The target is HypA from Pseudomonadota, a maturation factor that helps deliver nickel to hydrogenases. The site is its C-terminal strand, together with a neighbouring helix and the loop that follows it. All structures and binding outcomes here come from prediction, not measurement.

Target sequence: MHEVSLCQGIVELLQEKAEVESFSCIQSIRLEIGLLSCVEAEAMRFAFDAVAAGTVAQGAKLEIDEVPGLGWCSRCASEVRIDHRYDACPNCESYPLEIRQGDEMRIKYVEVV

Starting minibinder: QKLPDLEIRRFLNFDEDGEPYLRLSATLPDSDKEMTVYRPYNDDDSPFYVEDDGDFEEEEFLAIKERLVRLMRELLRRR

Predicted starting complex, target first:
Amino acid sequence: MHEVSLCQGIVELLQEKAEVESFSCIQSIRLEIGLLSCVEAEAMRFAFDAVAAGTVAQGAKLEIDEVPGLGWCSRCASEVRIDHRYDACPNCESYPLEIRQGDEMRIKYVEVV
Amino acid sequence: QKLPDLEIRRFLNFDEDGEPYLRLSATLPDSDKEMTVYRPYNDDDSPFYVEDDGDFEEEEFLAIKERLVRLMRELLRRR
């Protein structure tokens, strides 16, 4: 499950940060998950507890903000809501749109002690 | 000065480019008031930025700000 690999990457990055920035425990992690990404928030929540066990992130609360997809239509000179990465503009049907939001997963912040 | 019961929370934030910044948040008990101080982690010349939510009186604002800035300097010194 690719969400397990994503959780592993997050925890590895945070373990490195804990060593450099002198924190010993993560109390919470705030993620943004784009709705155009292939990442399922529920699957991330399920995988996280097992992956975080025995690490600086053990027991941390995983908080997820889902981010809607937005594309830029150059013909309309406007930003439009899209549901899929390869959608055409809903107003004028031009393609491709420049993806502006909703295609990535990122860490917004972590609460540390 | 007269706010010994602040709840202070410590965060590491990441901007859209993935660059880290330190953030401290203080909340007052029994109140919706919050003050946040933050600074880019890797820029020692940066000022401390302050944001507040709620109606702080000037003396209260300055006392909390001073306490958060002092704590942030201590955390940065330890790294």

The binder's first strand pairs with the target's strand, with backbone hydrogen bonds from binder Arg10, Leu12 and Phe14 to target Val112, Val110 and Lys108. Each variant is built on, and compared with, the best design so far, called the template. All swaps are in the binder.

Arg10 to Met replaces a side chain that lies against target Val112 and hydrogen-bonds to the backbone of target Glu21. Predicted affinity falls sharply, and the binder cannot be placed reliably. Methionine is long but donates no side-chain hydrogen bond, so a tie to the target's helix is probably lost.

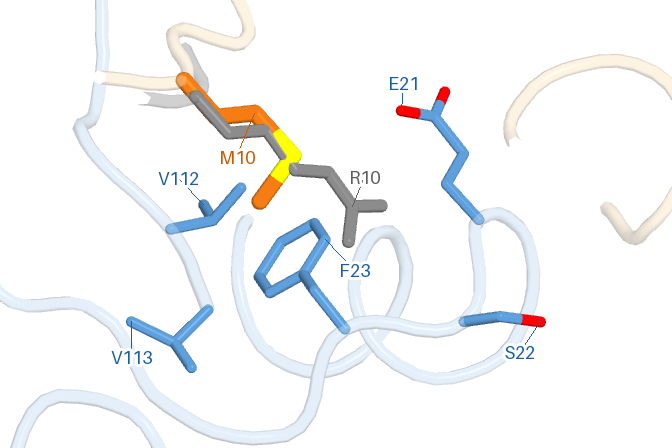
Arg10 to Met overlaid on the template's pose, with the old side chain gray, the new one orange, and target residues including Glu21 and Val112 blue. Each close-up shows one of several predicted models, with close polar atoms joined by dashes; the text counts only contacts that most of the models share.

Arg10 to Phe puts a ring in the same spot by target Glu21 and Val112. This is predicted to be very damaging, with no dependable binding mode. Aromatic bulk apparently cannot substitute for arginine's charged, hydrogen-bonding tip.

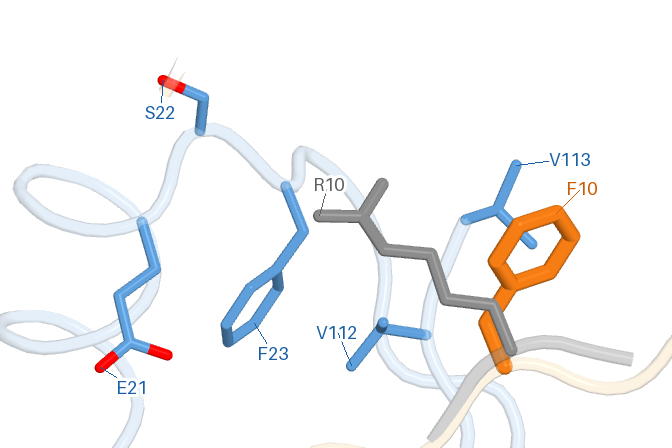
Arg10 to Phe on the template's pose, near target Glu21, Phe23 and Val112.

Arg23 to Glu reverses a charge on the second strand, where the arginine grazes target Tyr109. The modelled interface deteriorates. Glutamate makes no lasting target contact, though losing so faint a touch hardly explains the result.

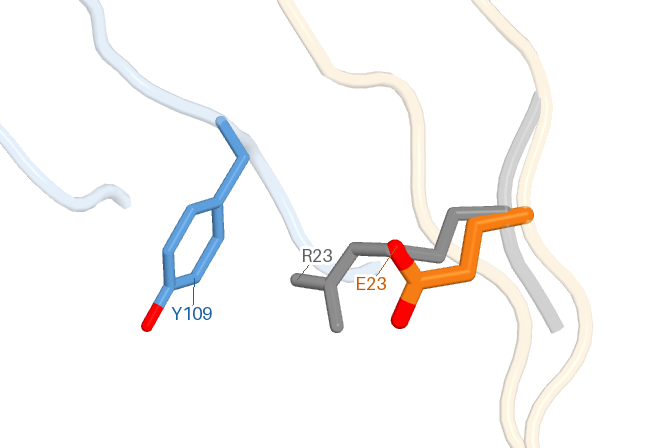
Arg23 to Glu beside target Tyr109.

Leu12 to Ile reshapes a side chain resting on target Lys17 and Glu21. Predicted affinity rises, and this variant becomes the template. Isoleucine meets target Glu21 and Phe23 and keeps the backbone pairing, while binder Arg79 gains a salt bridge to that glutamate. Branching near the backbone suits strands and may steady this one.

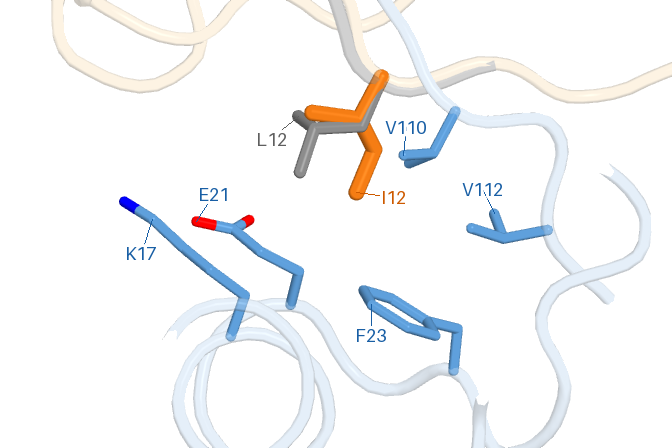
Leu12 to Ile among target Lys17, Glu21, Phe23 and Val110.

Arg39 to Lys, Tyr41 to Leu and Met72 to Ile come together. Of the old residues, only the loop tyrosine steadily touches the target, at Glu21. The set is predicted to be advantageous, and all three swaps enter the template. Leucine keeps that contact, and the other two still have none. Better local fit or binder packing could be responsible, but no single swap can be credited.

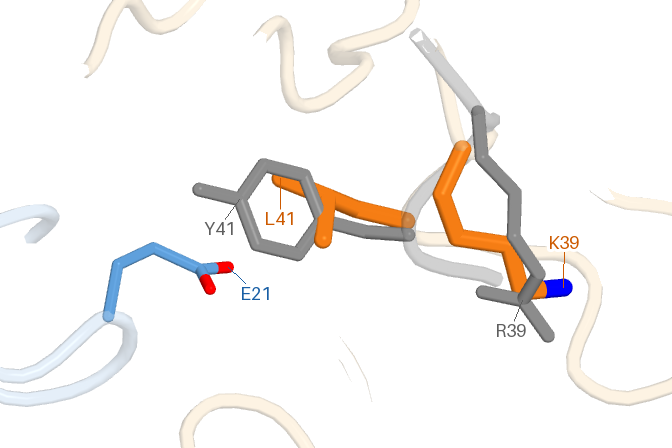
Tyr41 to Leu and Arg39 to Lys, with target Glu21.

Ile12 to Thr alters a residue that now sits against target Glu21 and Val110. The modelled interface deteriorates badly. Threonine keeps the strand pairing and hydrogen-bonds to target Glu21, but binder Arg79 loses its salt bridge and binder Arg10 loses a bond it had acquired to the backbone of target Ser22. Since threonine is also branched, the position seems to need nonpolar bulk as well.

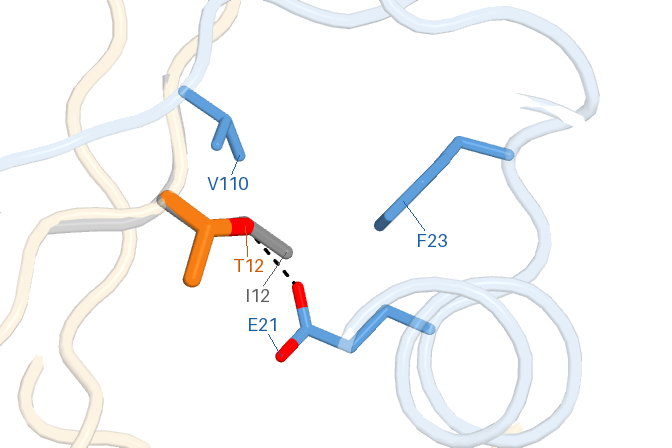
Ile12 to Thr near target Glu21, Phe23 and Val110.

Arg9 to Asp, Phe11 to Ile and Asn13 to Thr change one face of the first strand. The arginine forms a salt bridge with target Glu111, the phenylalanine covers target Tyr109 through Glu111, and the asparagine leans on that tyrosine. Predicted affinity falls steeply, and no trustworthy complex emerges. Repulsion between aspartate and glutamate is plausible, as is lost ring packing, but the effects cannot be separated.

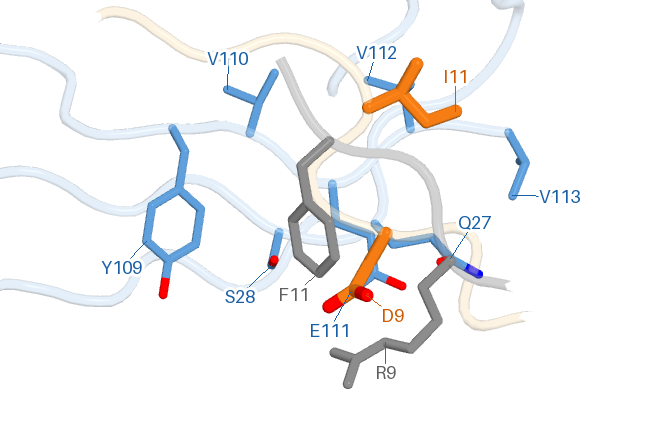
Phe11 to Ile and Arg9 to Asp on the template's pose, facing target Tyr109 through Val113.

Leu3 to Glu affects a loop residue with no regular target contact. It is predicted to be tolerated, without gain, and is not kept. Glutamate also stays clear of the target, which probably explains the indifference, although binder Arg10 loses its bond to target Glu21.

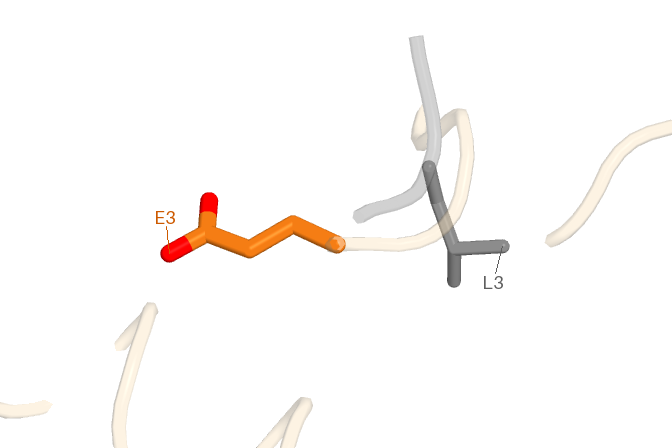
Leu3 to Glu, with the old binder laid onto the new pose and no target residue nearby.

Arg79 to Ala trims the binder's terminal residue, which rests on target Glu21 and pairs with its charge. Predicted affinity falls. Alanine only brushes target Val20 and Ser22, and binder Arg10 and Ile12 lose contacts around target Glu21. Binder Phe14 gains packing on target Leu13, Leu14 and Lys17, apparently too little to compensate.

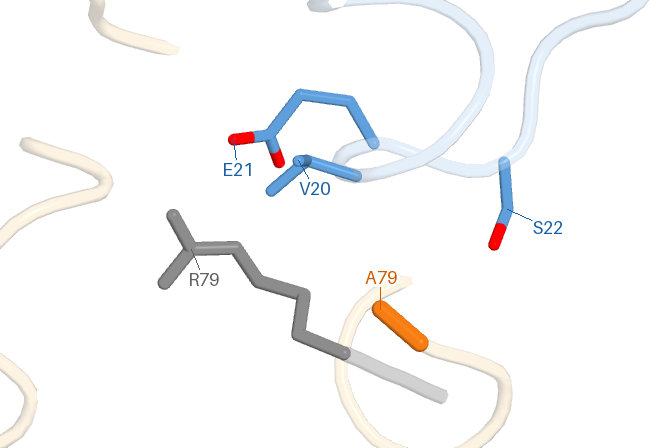
Arg79 to Ala beside target Val20, Glu21 and Ser22.

Phe14 to Met, Arg23 to Tyr and Arg79 to Val replace, respectively, a ring on target Ile107, a light touch on target Tyr109 and the salt bridge to target Glu21. The combination is predicted to be severely damaging and leaves the binder's placement uncertain. Losing the salt bridge likely contributes, given the alanine result, but each swap's share is unknown.

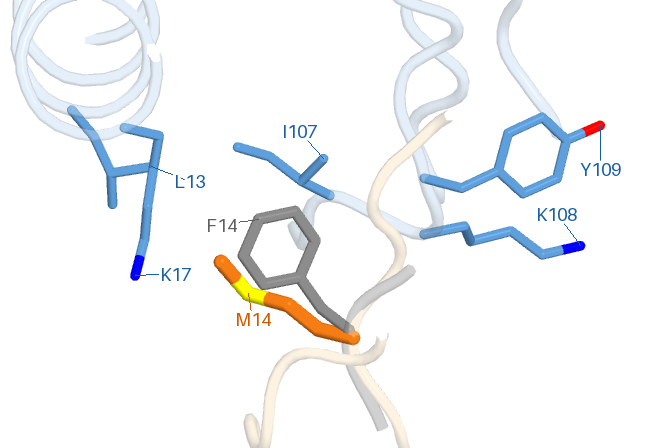
Phe14 to Met on the template's pose, near target Leu13, Lys17 and Ile107.

Arg10 to Leu exchanges an arginine that, in this template, lies on target Val112 and bonds to the backbones of target Glu21 and Ser22. There is a large fall in predicted affinity, with no convincing docked arrangement. Like methionine and phenylalanine, leucine lacks the polar tip that seems to matter here.

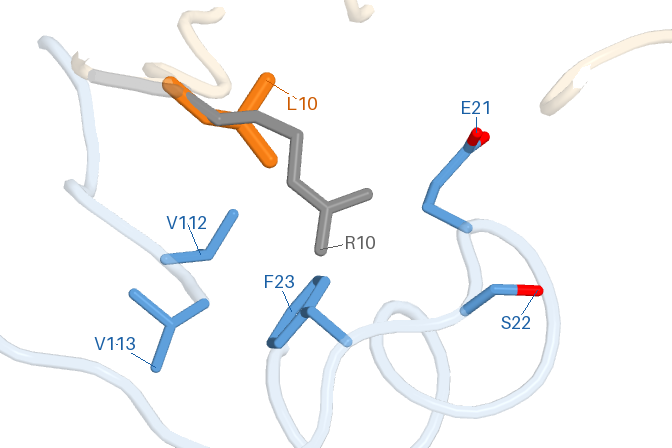
Arg10 to Leu on the template's pose, near target Glu21, Ser22 and Val112.

Arg23 to Ile puts a nonpolar side chain where arginine skims target Tyr109. The modelled interface deteriorates markedly. Isoleucine has no stable target contact, and packing is lost between binder Phe11 and target Val110 and between binder Arg79 and target Glu21. Together with the glutamate result, this suggests that the arginine supports the interface indirectly.

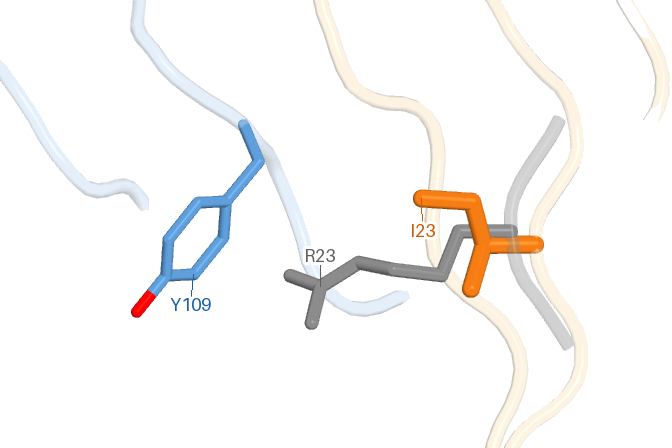
Arg23 to Ile beside target Tyr109.

Arg10 to Gly, Asp15 to Glu and Arg78 to Lys remove the side chain reaching target Glu21 and Ser22 and alter marginal contacts with target Arg106 and Ser22. Predicted affinity falls a long way, and no reliable pose remains. Glycine is the likeliest cause, being a poor strand former with no side chain, but it is not tested alone.

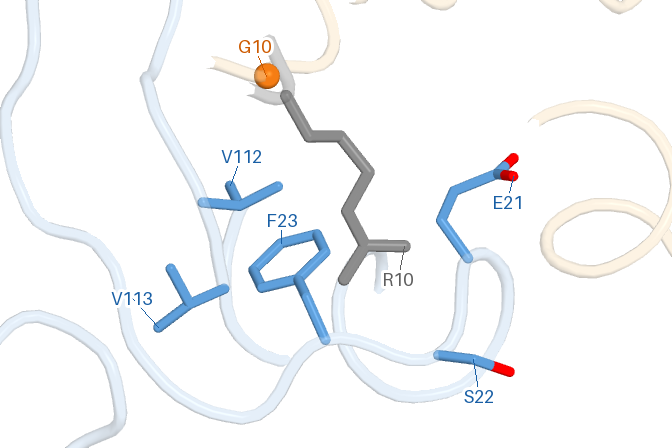
Arg10 to Gly on the template's pose, near target Glu21, Ser22 and Val112.

Arg9 to Gln, Arg10 to Asn and Leu41 to Phe involve the salt bridge to target Glu111, the bonds to the target's helix end and the packing on target Glu21. This variant is predicted to be highly damaging, and its binding mode is unresolved. Shorter, neutral amides may be poor substitutes for the arginines, though the added ring could also matter.

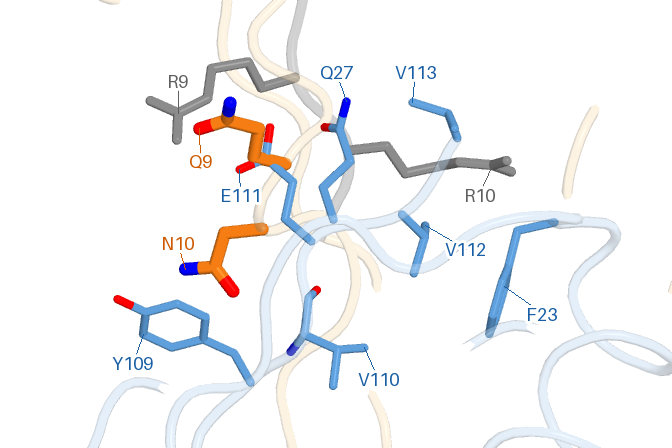
Arg10 to Asn and Arg9 to Gln on the template's pose, near target Phe23, Glu111 and Val112.

Pro20 to Ala changes a second-strand residue just within reach of target Lys17. Predicted affinity holds level, and the template stays. Alanine touches the lysine just as lightly, while binder Phe14 picks up target Leu13. The proline ring appears dispensable.

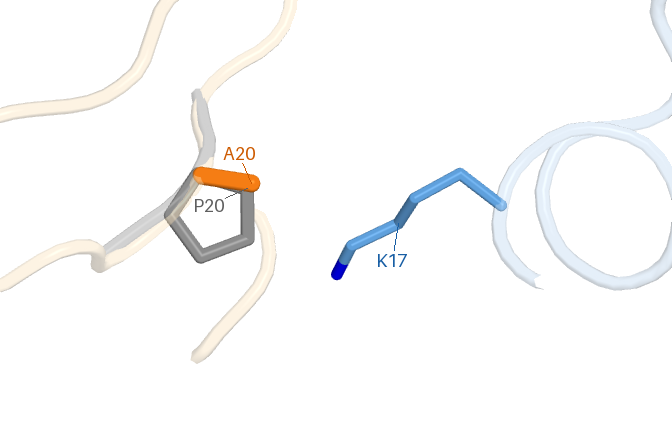
Pro20 to Ala beside target Lys17.

Pro20 to Ser brings a hydroxyl to the same glancing contact. The swap is predicted to be tolerated, with no clear gain, and is not carried forward. Serine hydrogen-bonds to target Lys17 and binder Phe14 again reaches target Leu13, but binder Arg10 loses its bond to target Glu21. A peripheral hydrogen bond may offer little over one to water.

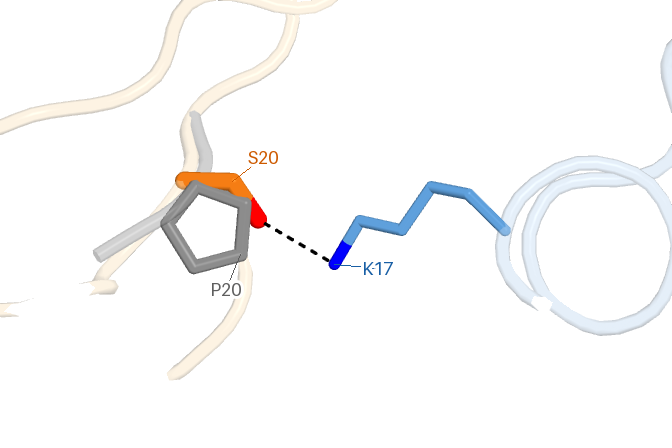
Pro20 to Ser beside target Lys17.

Asn13 to Asp, Phe14 to Leu and Arg79 to Lys change the partners of target Tyr109, Ile107 and Glu21. The modelled interface deteriorates greatly. Each new residue keeps its partner, but the binder shifts, its Arg10 losing the bonds to target Glu21 and Ser22 and its Phe11 leaving target Val110. The shift may explain the outcome, though it cannot be assigned to one swap.

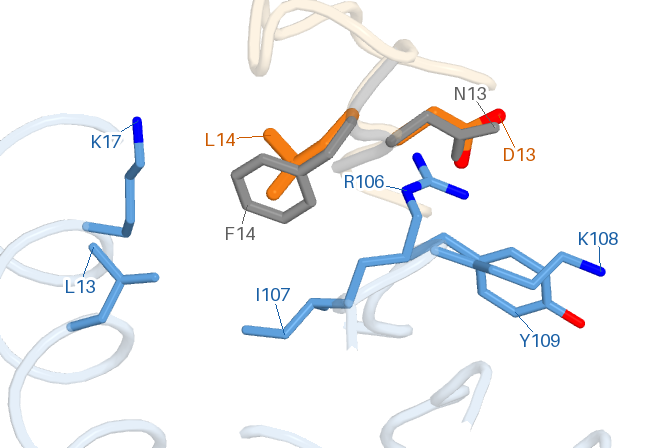
Phe14 to Leu and Asn13 to Asp, near target Lys17, Ile107 and Tyr109.

The best design overall carries Leu12 to Ile, Arg39 to Lys, Tyr41 to Leu and Met72 to Ile. Its interface is modelled with confidence and is predicted to be far better than the starting one.

Final sequence: QKLPDLEIRRFINFDEDGEPYLRLSATLPDSDKEMTVYKPLNDDDSPFYVEDDGDFEEEEFLAIKERLVRLIRELLRRR

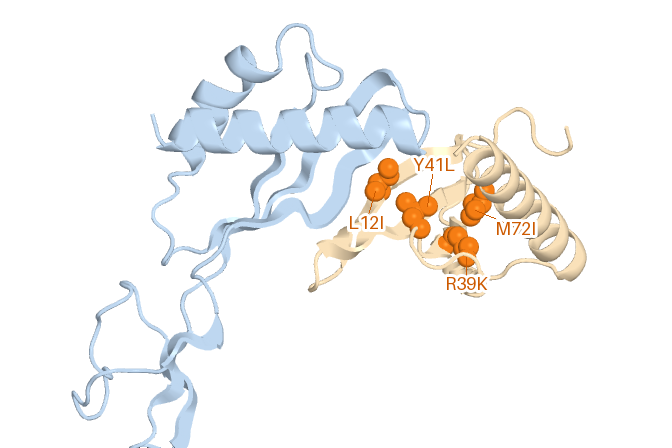
The final complex, with the target pale blue, the binder pale orange and side chains that differ from the start as orange spheres.

The predictions favor a binder strand paired with target Lys108 through Val112. On one face, they prefer arginine at binder position 10 to reach the backbone of target Glu21 and Ser22, and nonpolar, branched isoleucine at 12. Binder Phe14 covers target Ile107, while on the other face binder Arg9, Phe11 and Asn13 meet target Glu111 and Tyr109. These four look worth keeping, although they are changed only in combinations. Around target Glu21, the favored design supplies a salt bridge from Arg79 and packing from Leu41. Binder Arg23 is preferred despite its slight contact, whereas positions 3 and 20 have some latitude. The swaps to avoid are those that remove the arginines at binder positions 10, 23 and 79 or put polar threonine at 12.